Side-chain swaps in a nanobody directed at a DUF1433 domain-containing protein

A phenylalanine set between an asparagine and a glycine on a β-strand is the landmark of the site considered here. It belongs to the target, a DUF1433 domain-containing protein, and lies among strand, loop and helix residues that mix acidic and nonpolar side chains. The binder was a nanobody of 115 residues. Every structure and outcome below was computed, and none was measured.

Target sequence: MKESEKQALFQEAEAKAVKYFKDKYEMNVVITSKELLPEMALDSIAMEGHVVDQEDQEFTISYDYNDKKIKNFGMSPAIKAAIIEKGHDPFAK

Starting nanobody: EVQLVESGGGLVQAGESLRLSCAASGSISSAKMAGWYRQPPGKQREGVAAIFRFGFPMYAESVKGRFAISKANAKNTVYLQMNSLRPEDTAVYYCKVTTRDGDYWGQGTQVTVSS

The predicted pose of the binder on its target:
Amino acid sequence: MKESEKQALFQEAEAKAVKYFKDKYEMNVVITSKELLPEMALDSIAMEGHVVDQEDQEFTISYDYNDKKIKNFGMSPAIKAAIIEKGHDPFAK
Amino acid sequence: EVQLVESGGGLVQAGESLRLSCAASGSISSAKMAGWYRQPPGKQREGVAAIFRFGFPMYAESVKGRFAISKANAKNTVYLQMNSLRPEDTAVYYCKVTTRDGDYWGQGTQVTVSS
Repeated sequence: MKESEKQALFQEAEAKAVKYFKDKYEMNVVITSKELLPEMALDSIAMEGHVVDQEDQEFTISYDYNDKKIKNFGMSPAIKAAIIEKGHDPFAK
Repeated sequence: EVQLVESGGGLVQAGESLRLSCAASGSISSAKMAGWYRQPPGKQREGVAAIFRFGFPMYAESVKGRFAISKANAKNTVYLQMNSLRPEDTAVYYCKVTTRDGDYWGQGTQVTVSS
């Protein structure tokens, strides 16, 4: 994969992750790392981040760039609690 | 700095199981990712399984349903349970841990599956 293609996928993945949290939980998030997983033949970008100004409200999330879908994510206890306080269900699909 | 040591490899017959262990010299509870990679003879290294910080696993399609990755934070150890082994699973298996400070790799353990 060319470096320019990798950076384009990273921008796409970050935008999808940010939009996912904004649309679903009304949260503004920061993506702090992105890793392309071509070595695993998973066609995914793994990302880590947290809610803006709330560094303990952490998550991991993946973006499948063939399906164009957010998949496979984890959440810290702090971000789960914050989602519930906003009136949302962190366990809902 | 984290040092990783793999163990549990060996010679087995097709259809048998092996459990690989990856012992870390430091805490892996906050690691971004821990995973297993393999390098078959004469081929490029490929990803097998990964487990992310909050416990969610991902697998290569060729091993789904046969392999299971897990992490024991209290023991600073990552495991790979390999069931229904096939000759094409023959490879050197490497553990990788990704932290905020960078990537760390083990030295590898040989797995050989005979028909």

Residues are numbered sequentially along each chain, not by an antibody scheme. Each design was made from the running best and compared with it. At first this was the starting nanobody, which the model could not place on the target with confidence.

(1) The swap F54P replaced an aromatic residue in the binder's CDR2, whose contacts could not be assigned without a reliable pose. The predicted effect was negative, and the swap was dropped. The proline variant could not be placed reliably either, so the contacts offered no explanation.

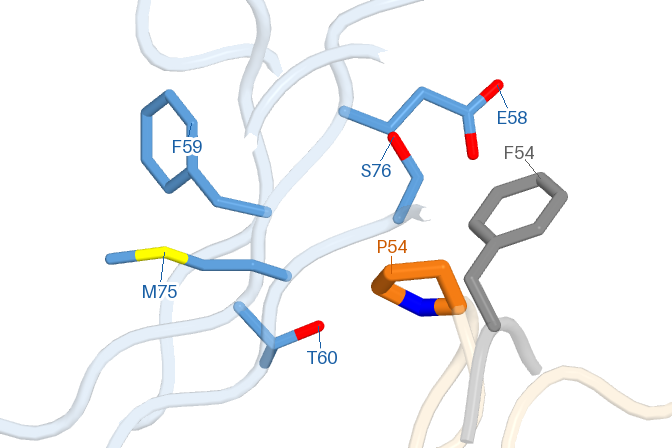
F54P near target Glu58, Phe59, Thr60, Met75 and Ser76, with the old binder laid onto the new pose, the old side chain in gray, the new one in orange and the target's residues in blue. Dashes in these pictures mark polar contacts in a single prediction; the description keeps to bonds found in a majority of the models.

(2) F56V exchanged a second CDR2 phenylalanine, also without assignable contacts, for a small branched residue. This was predicted to be neutral. The pose remained uncertain, and the starting nanobody stayed the running best.

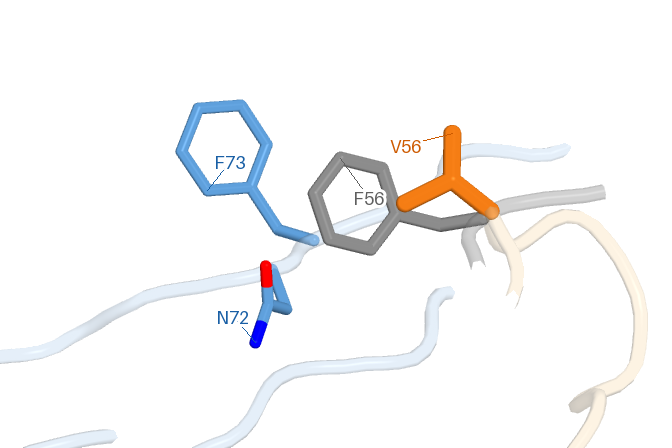
F56V with target Asn72 and Phe73.

(3) In CDR1, M33R put a positive charge in place of a methionine whose partners were likewise unknown. The design was more likely to bind, by the model, and became the running best. It now had a definable pose, in which binder Arg33 formed a salt bridge with target Glu35. Pairing a long cationic side chain with this strand carboxylate probably helped to fix the nanobody in one orientation.

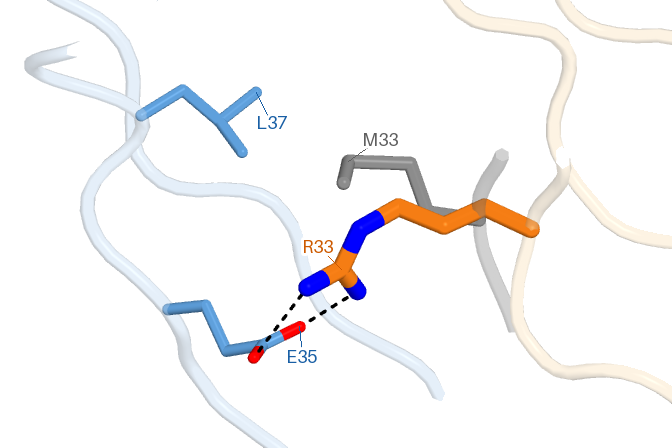
M33R with target Glu35 and Leu37.

(4) P57L replaced a CDR2 proline that made no consistent contact with the target. The swap was predicted to be harmless but brought no gain, and it was not kept. Leu57 only grazed target Asn72. Elsewhere, binder Ala50 met target Met40, binder Phe56 reached target Ile61, and binder Arg53 gained a backbone hydrogen bond to target Thr60, none of which shifted the outcome.

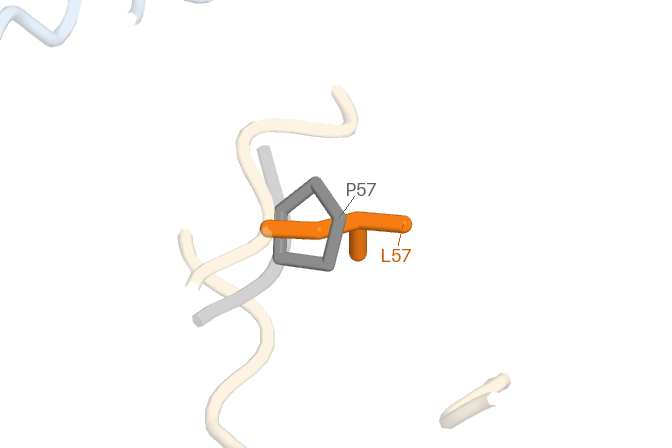
P57L, with no target residue near enough to be drawn.

(5) F54N removed a ring that, in the running best, lay against target Glu58, Phe59, Thr60, Gly74, Met75 and Ser76. The model judged the design less likely to bind, and it was discarded. With Asn54 the pose became uncertain again. A small polar amide was presumably a poor substitute for a nonpolar ring spanning two stretches of the target chain.

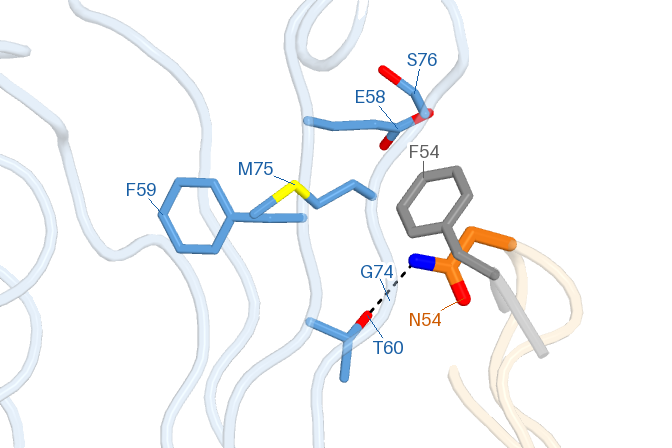
F54N with target Glu58, Phe59, Thr60, Gly74, Met75 and Ser76.

(6) F52Y added a hydroxyl to a CDR2 ring that rested on target Leu37, Ala46 and Thr60. The predicted effect was neutral, so Phe52 stayed. Tyr52 hydrogen-bonded to target Glu35 and kept Ala46 and Thr60 but lost Leu37, while binder Phe56 again reached target Ile61. The polar gain may simply have offset the nonpolar loss.

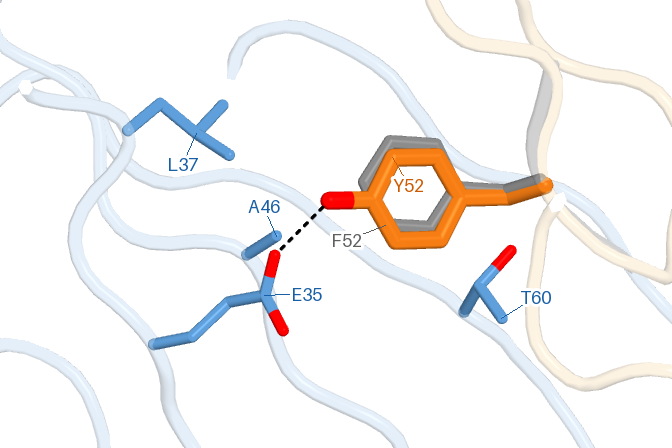
F52Y with target Glu35, Leu37, Ala46 and Thr60.

(7) F56M substituted a flexible, unbranched side chain for the ring that touched target Ser62, Asn72 and Phe73. It was predicted to be beneficial and was carried forward. Met56 retained all three partners and added target Thr60 and Ile61. Around it, binder Arg53 and Pro57 gained backbone hydrogen bonds to target Thr60 and Asn72, respectively, and binder Met58 settled against target Ser62. Methionine probably followed the strand surface more closely than the rigid ring, allowing the rest of CDR2 to seat.

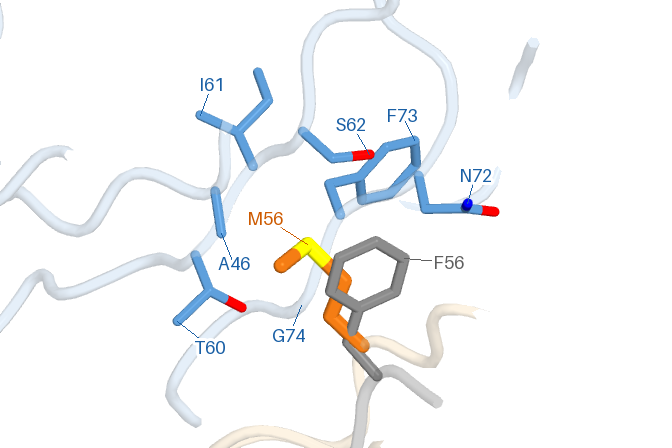
F56M with target Ala46, Thr60, Ile61, Ser62, Asn72, Phe73 and Gly74.

(8) S30D + T99N altered one residue in CDR1 and one in CDR3, neither in steady contact with the target. Together they had a positive predicted effect, and both entered the running best. Asp30 and Asn99 made no lasting contacts either. The interface therefore did not explain the gain, and neither swap could be credited alone.

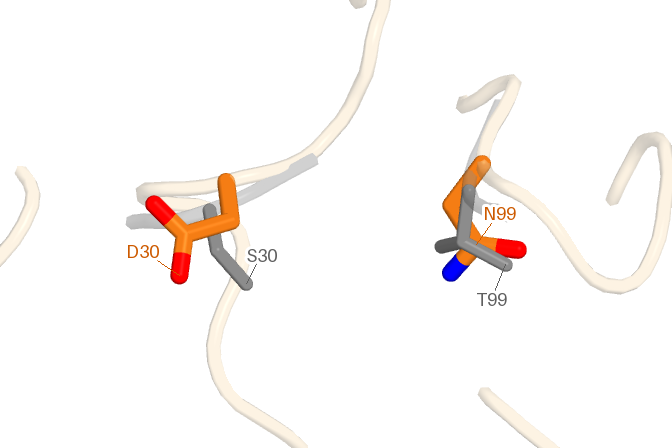
S30D + T99N, with no target residue near enough to be drawn.

(9) M56L introduced a branched side chain where methionine now lay across target Ala46, Thr60, Ile61, Ser62, Asn72 and Phe73. The swap was predicted to be strongly deleterious and was rejected. Leu56 retained only Asn72 and Phe73, and binder Pro57 lost its backbone hydrogen bond to target Asn72. Since leucine is also hydrophobic, reach and shape seemed to matter more here than hydrophobicity alone.

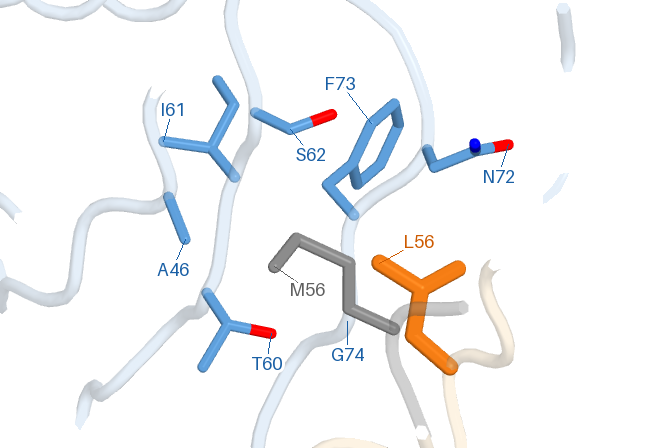
M56L with target Ala46, Thr60, Ile61, Ser62, Asn72, Phe73 and Gly74.

(10) R53N shortened and neutralized a CDR2 arginine that formed salt bridges with target Glu48 and Glu58 and a backbone hydrogen bond to target Thr60. By the model, this design was far less likely to bind, and Arg53 was retained. No reliable pose survived the swap. Asparagine has neither the charge nor the length to bridge two carboxylates, which suggested that this pairing anchored the loop.

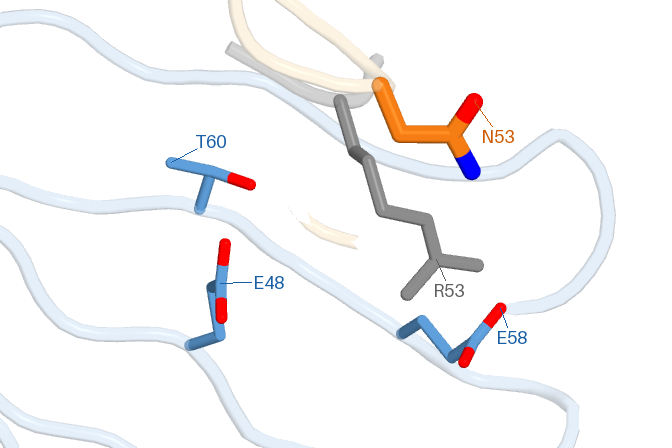
R53N with target Glu48, Glu58 and Thr60.

(11) P57L was applied to a running best in which the proline both touched target Asn72 and made a backbone hydrogen bond to it. The predicted effect was positive, and Leu57 was kept. The leucine itself only brushed Asn72, and binder Met58 lost contact with target Ser44. However, binder Phe54 gained a backbone-to-backbone hydrogen bond with target Met75, and Lys96 in CDR3 formed a salt bridge with target Glu39. Removing the proline may have let the loop settle differently. The same swap had been neutral in design 4, so its value apparently depended on the intervening changes.

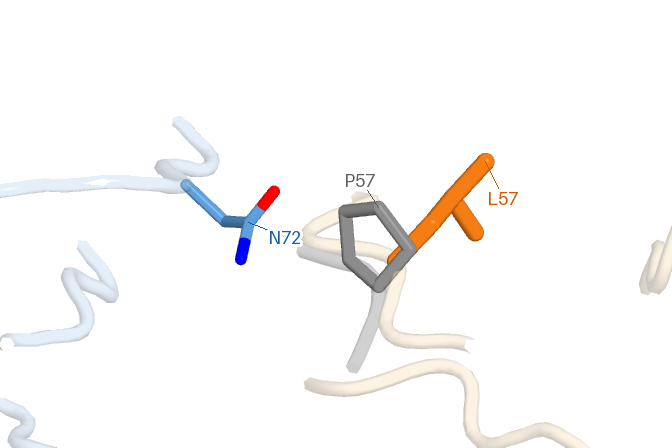
P57L with target Asn72.

(12) M56P + Y59W changed two CDR2 residues: the methionine lying on target Thr60, Ile61, Ser62, Asn72 and Phe73, and a tyrosine that lightly touched target Met40 and Leu42. The pair was predicted to be very harmful and was abandoned. Pro56 contacted only target Asn72, Phe73 and Gly74, and Trp59 merely skimmed Leu42. Binder Phe54 lost its backbone bond to target Met75, although it picked up target Thr60 and binder Lys32 met target Glu48. The reduced reach at position 56 echoed design 9, but a contribution from the tryptophan could not be excluded.

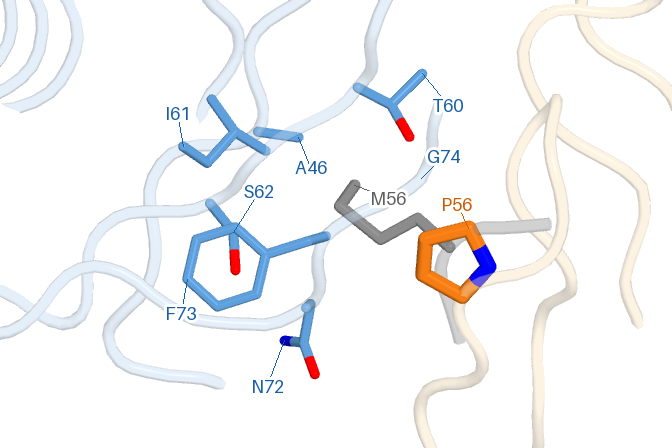
M56P with target Ala46, Thr60, Ile61, Ser62, Asn72, Phe73 and Gly74.

(13) S29A removed the hydroxyl from a CDR1 serine with no steady partner on the target. A neutral effect was predicted, and the running best was unchanged. Ala29 also stayed clear of the target, consistent with a position outside the interface.

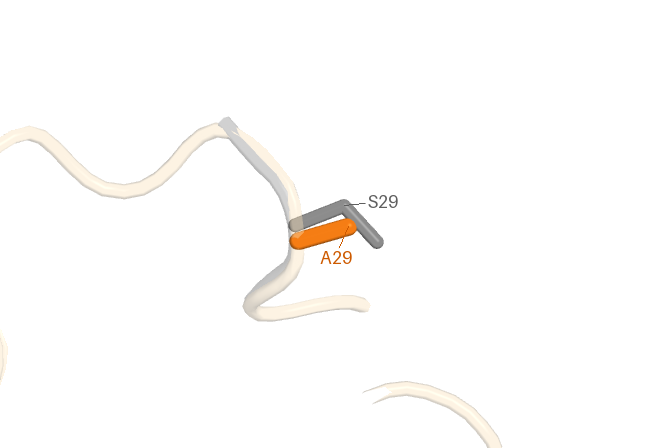
S29A, with no target residue near enough to be drawn.

(14) F54T placed a small polar residue where phenylalanine covered target Glu58, Phe59, Gly74, Met75 and Ser76 and bonded to the Met75 backbone. The predicted effect was strongly negative, and the swap was set aside. Thr54 touched Phe59, Thr60, Gly74 and Met75 and hydrogen-bonded to Thr60, but it gave up Glu58, Ser76 and the backbone bond. Binder Arg53 also lost its own bond to target Thr60. One new polar contact apparently could not replace the nonpolar ring.

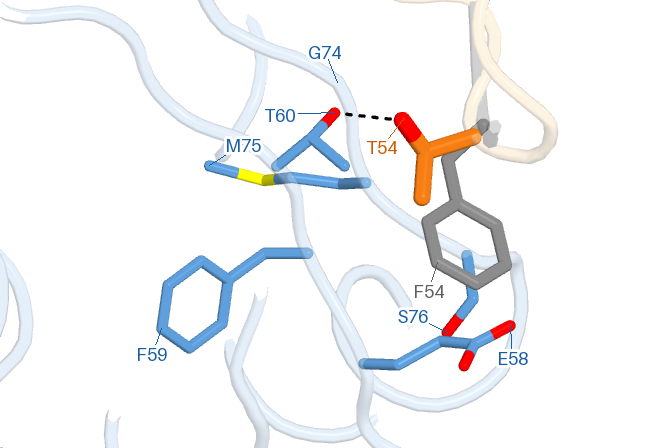
F54T with target Glu58, Phe59, Thr60, Gly74, Met75 and Ser76.

(15) A34L + F54P enlarged a CDR1 alanine that had no regular target contact and replaced the same phenylalanine, with its five partners and its bond to target Met75. The combination was predicted to be neutral and was not adopted. Leu34 stayed off the target, while Pro54 kept all five partners and added target Thr60, though without the backbone bond. Binder Phe52 gained packing and a backbone hydrogen bond with target Thr60, and binder Met58 traded target Leu37 for Met40. The salt bridges from binder Arg53 to target Glu48 and from binder Lys96 to target Glu39 disappeared. Proline's nonpolar ring may have covered the patch adequately, but it had been harmful in design 1, so this tolerance could have depended on Leu34 or on earlier swaps.

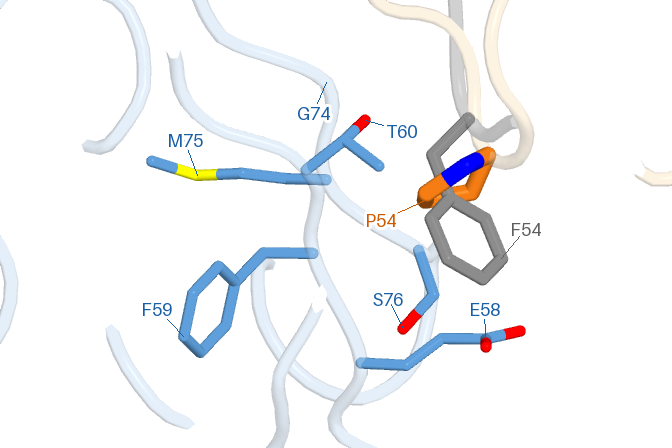
F54P with target Glu58, Phe59, Thr60, Gly74, Met75 and Ser76.

(16) M56F restored the original ring in place of the methionine that spanned target Thr60, Ile61, Ser62, Asn72 and Phe73. The model found the design much less likely to bind, and Met56 remained. Phe56 touched only Ser62, Asn72 and Phe73, and the backbone bond between binder Phe54 and target Met75 was lost. This mirrored design 7 and supported the inference that a slender, flexible chain fitted best.

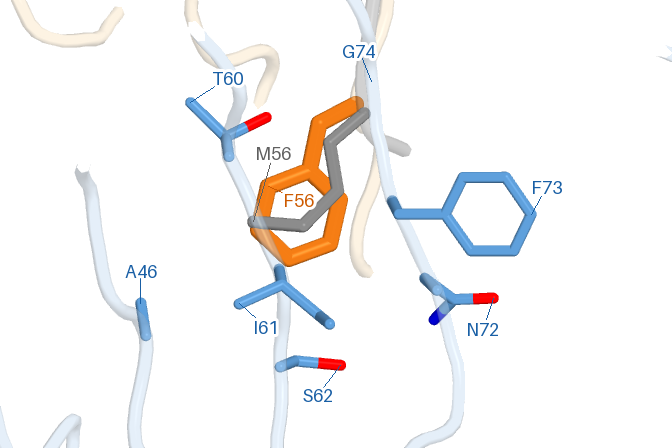
M56F with target Ala46, Thr60, Ile61, Ser62, Asn72, Phe73 and Gly74.

(17) G55N added a side chain to a CDR2 glycine that made only glancing contact with target Gly74. It was predicted to be harmless, though no better, and Gly55 stayed. Asn55 lightly touched target Phe73, and binder Phe54 lost its backbone bond to target Met75. That bond was thus probably dispensable on its own.

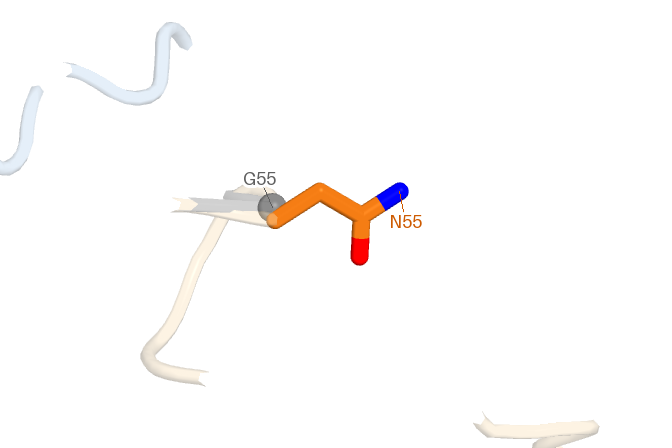
G55N, with no target residue near enough to be drawn.

(18) F54R put a long cationic side chain in place of the ring on target Glu58, Phe59, Gly74, Met75 and Ser76. The prediction was markedly deleterious, and the swap was not taken further. Arg54 formed a salt bridge with Glu58 and preserved the backbone bond to Met75, but it lost Phe59, while binder Arg53 lost its bond to target Thr60. Nonpolar coverage seemed to be worth more here than a second positive charge on a glutamate that Arg53 already served.

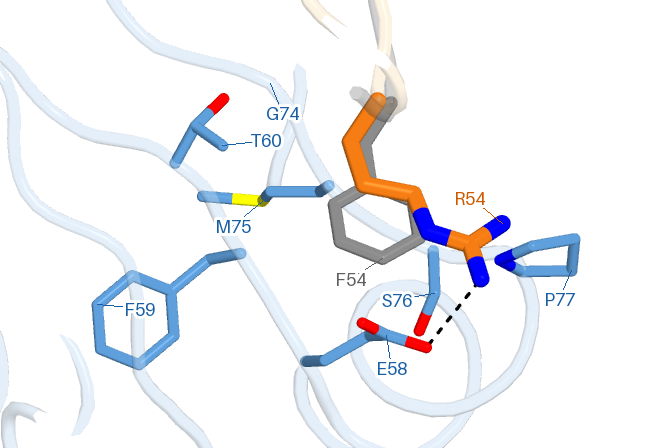
F54R with target Glu58, Phe59, Thr60, Gly74, Met75, Ser76 and Pro77.

(19) R33Y + F52L replaced the arginine paired with target Glu35 and the ring resting on target Leu37 and Ala46. The two swaps together were predicted to be harmful and were discarded. Tyr33 made only slight contact with target Met40, as did Leu52 with target Ala46, and binder Lys96 lost its salt bridge to target Glu39. Lost charge pairing and thinner packing were both plausible causes, and the design did not separate them.

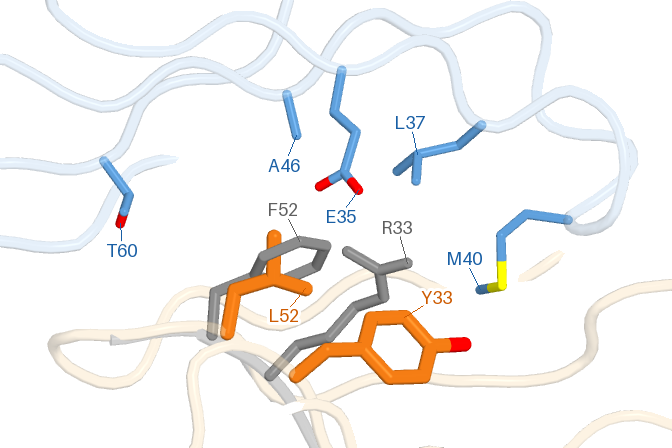
R33Y + F52L with target Glu35, Leu37, Met40, Ala46 and Thr60.

The best design overall was design 11, which carried S30D + M33R + F56M + P57L + T99N. By the model, it was far more likely to bind than the starting nanobody, and its interface was predicted with confidence.

Final nanobody: EVQLVESGGGLVQAGESLRLSCAASGSISDAKRAGWYRQPPGKQREGVAAIFRFGMLMYAESVKGRFAISKANAKNTVYLQMNSLRPEDTAVYYCKVTNRDGDYWGQGTQVTVSS

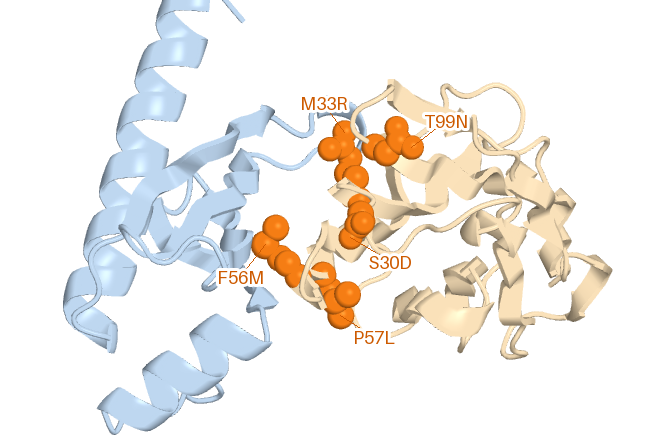
The whole final complex, with the target in pale blue, the binder in pale orange and the side chains that differ from the start as orange spheres.

For this target, the predictions favored long positive side chains opposite the glutamates. Binder Arg33 paired with target Glu35, and binder Arg53 with target Glu48 and Glu58. Target Glu39, on a helix, was held by binder Lys96 and by the framework residues Tyr37 and Gly47, although these three positions were never varied.

Nonpolar CDR2 residues carried the rest of the interface. The predictions favored phenylalanine at binder position 54, over target Phe59 and Gly74 to Ser76, and methionine at position 56, reaching from target Thr60, Ile61 and Ser62 to Asn72 and Phe73. Position 52 accepted either phenylalanine or tyrosine against target Ala46, and binder Met58 covered target Leu37 and Ser62. Leucine at position 57 and the pair Asp30 and Asn99 were also favored, despite little or no direct contact.

The model disfavored shortening and neutralizing binder Arg53, placing polar or charged residues at position 54, and replacing Met56 with a branched or ring-shaped side chain. A new hydrogen bond or salt bridge brought no predicted gain at positions 52 and 54, where it came at the cost of nonpolar packing.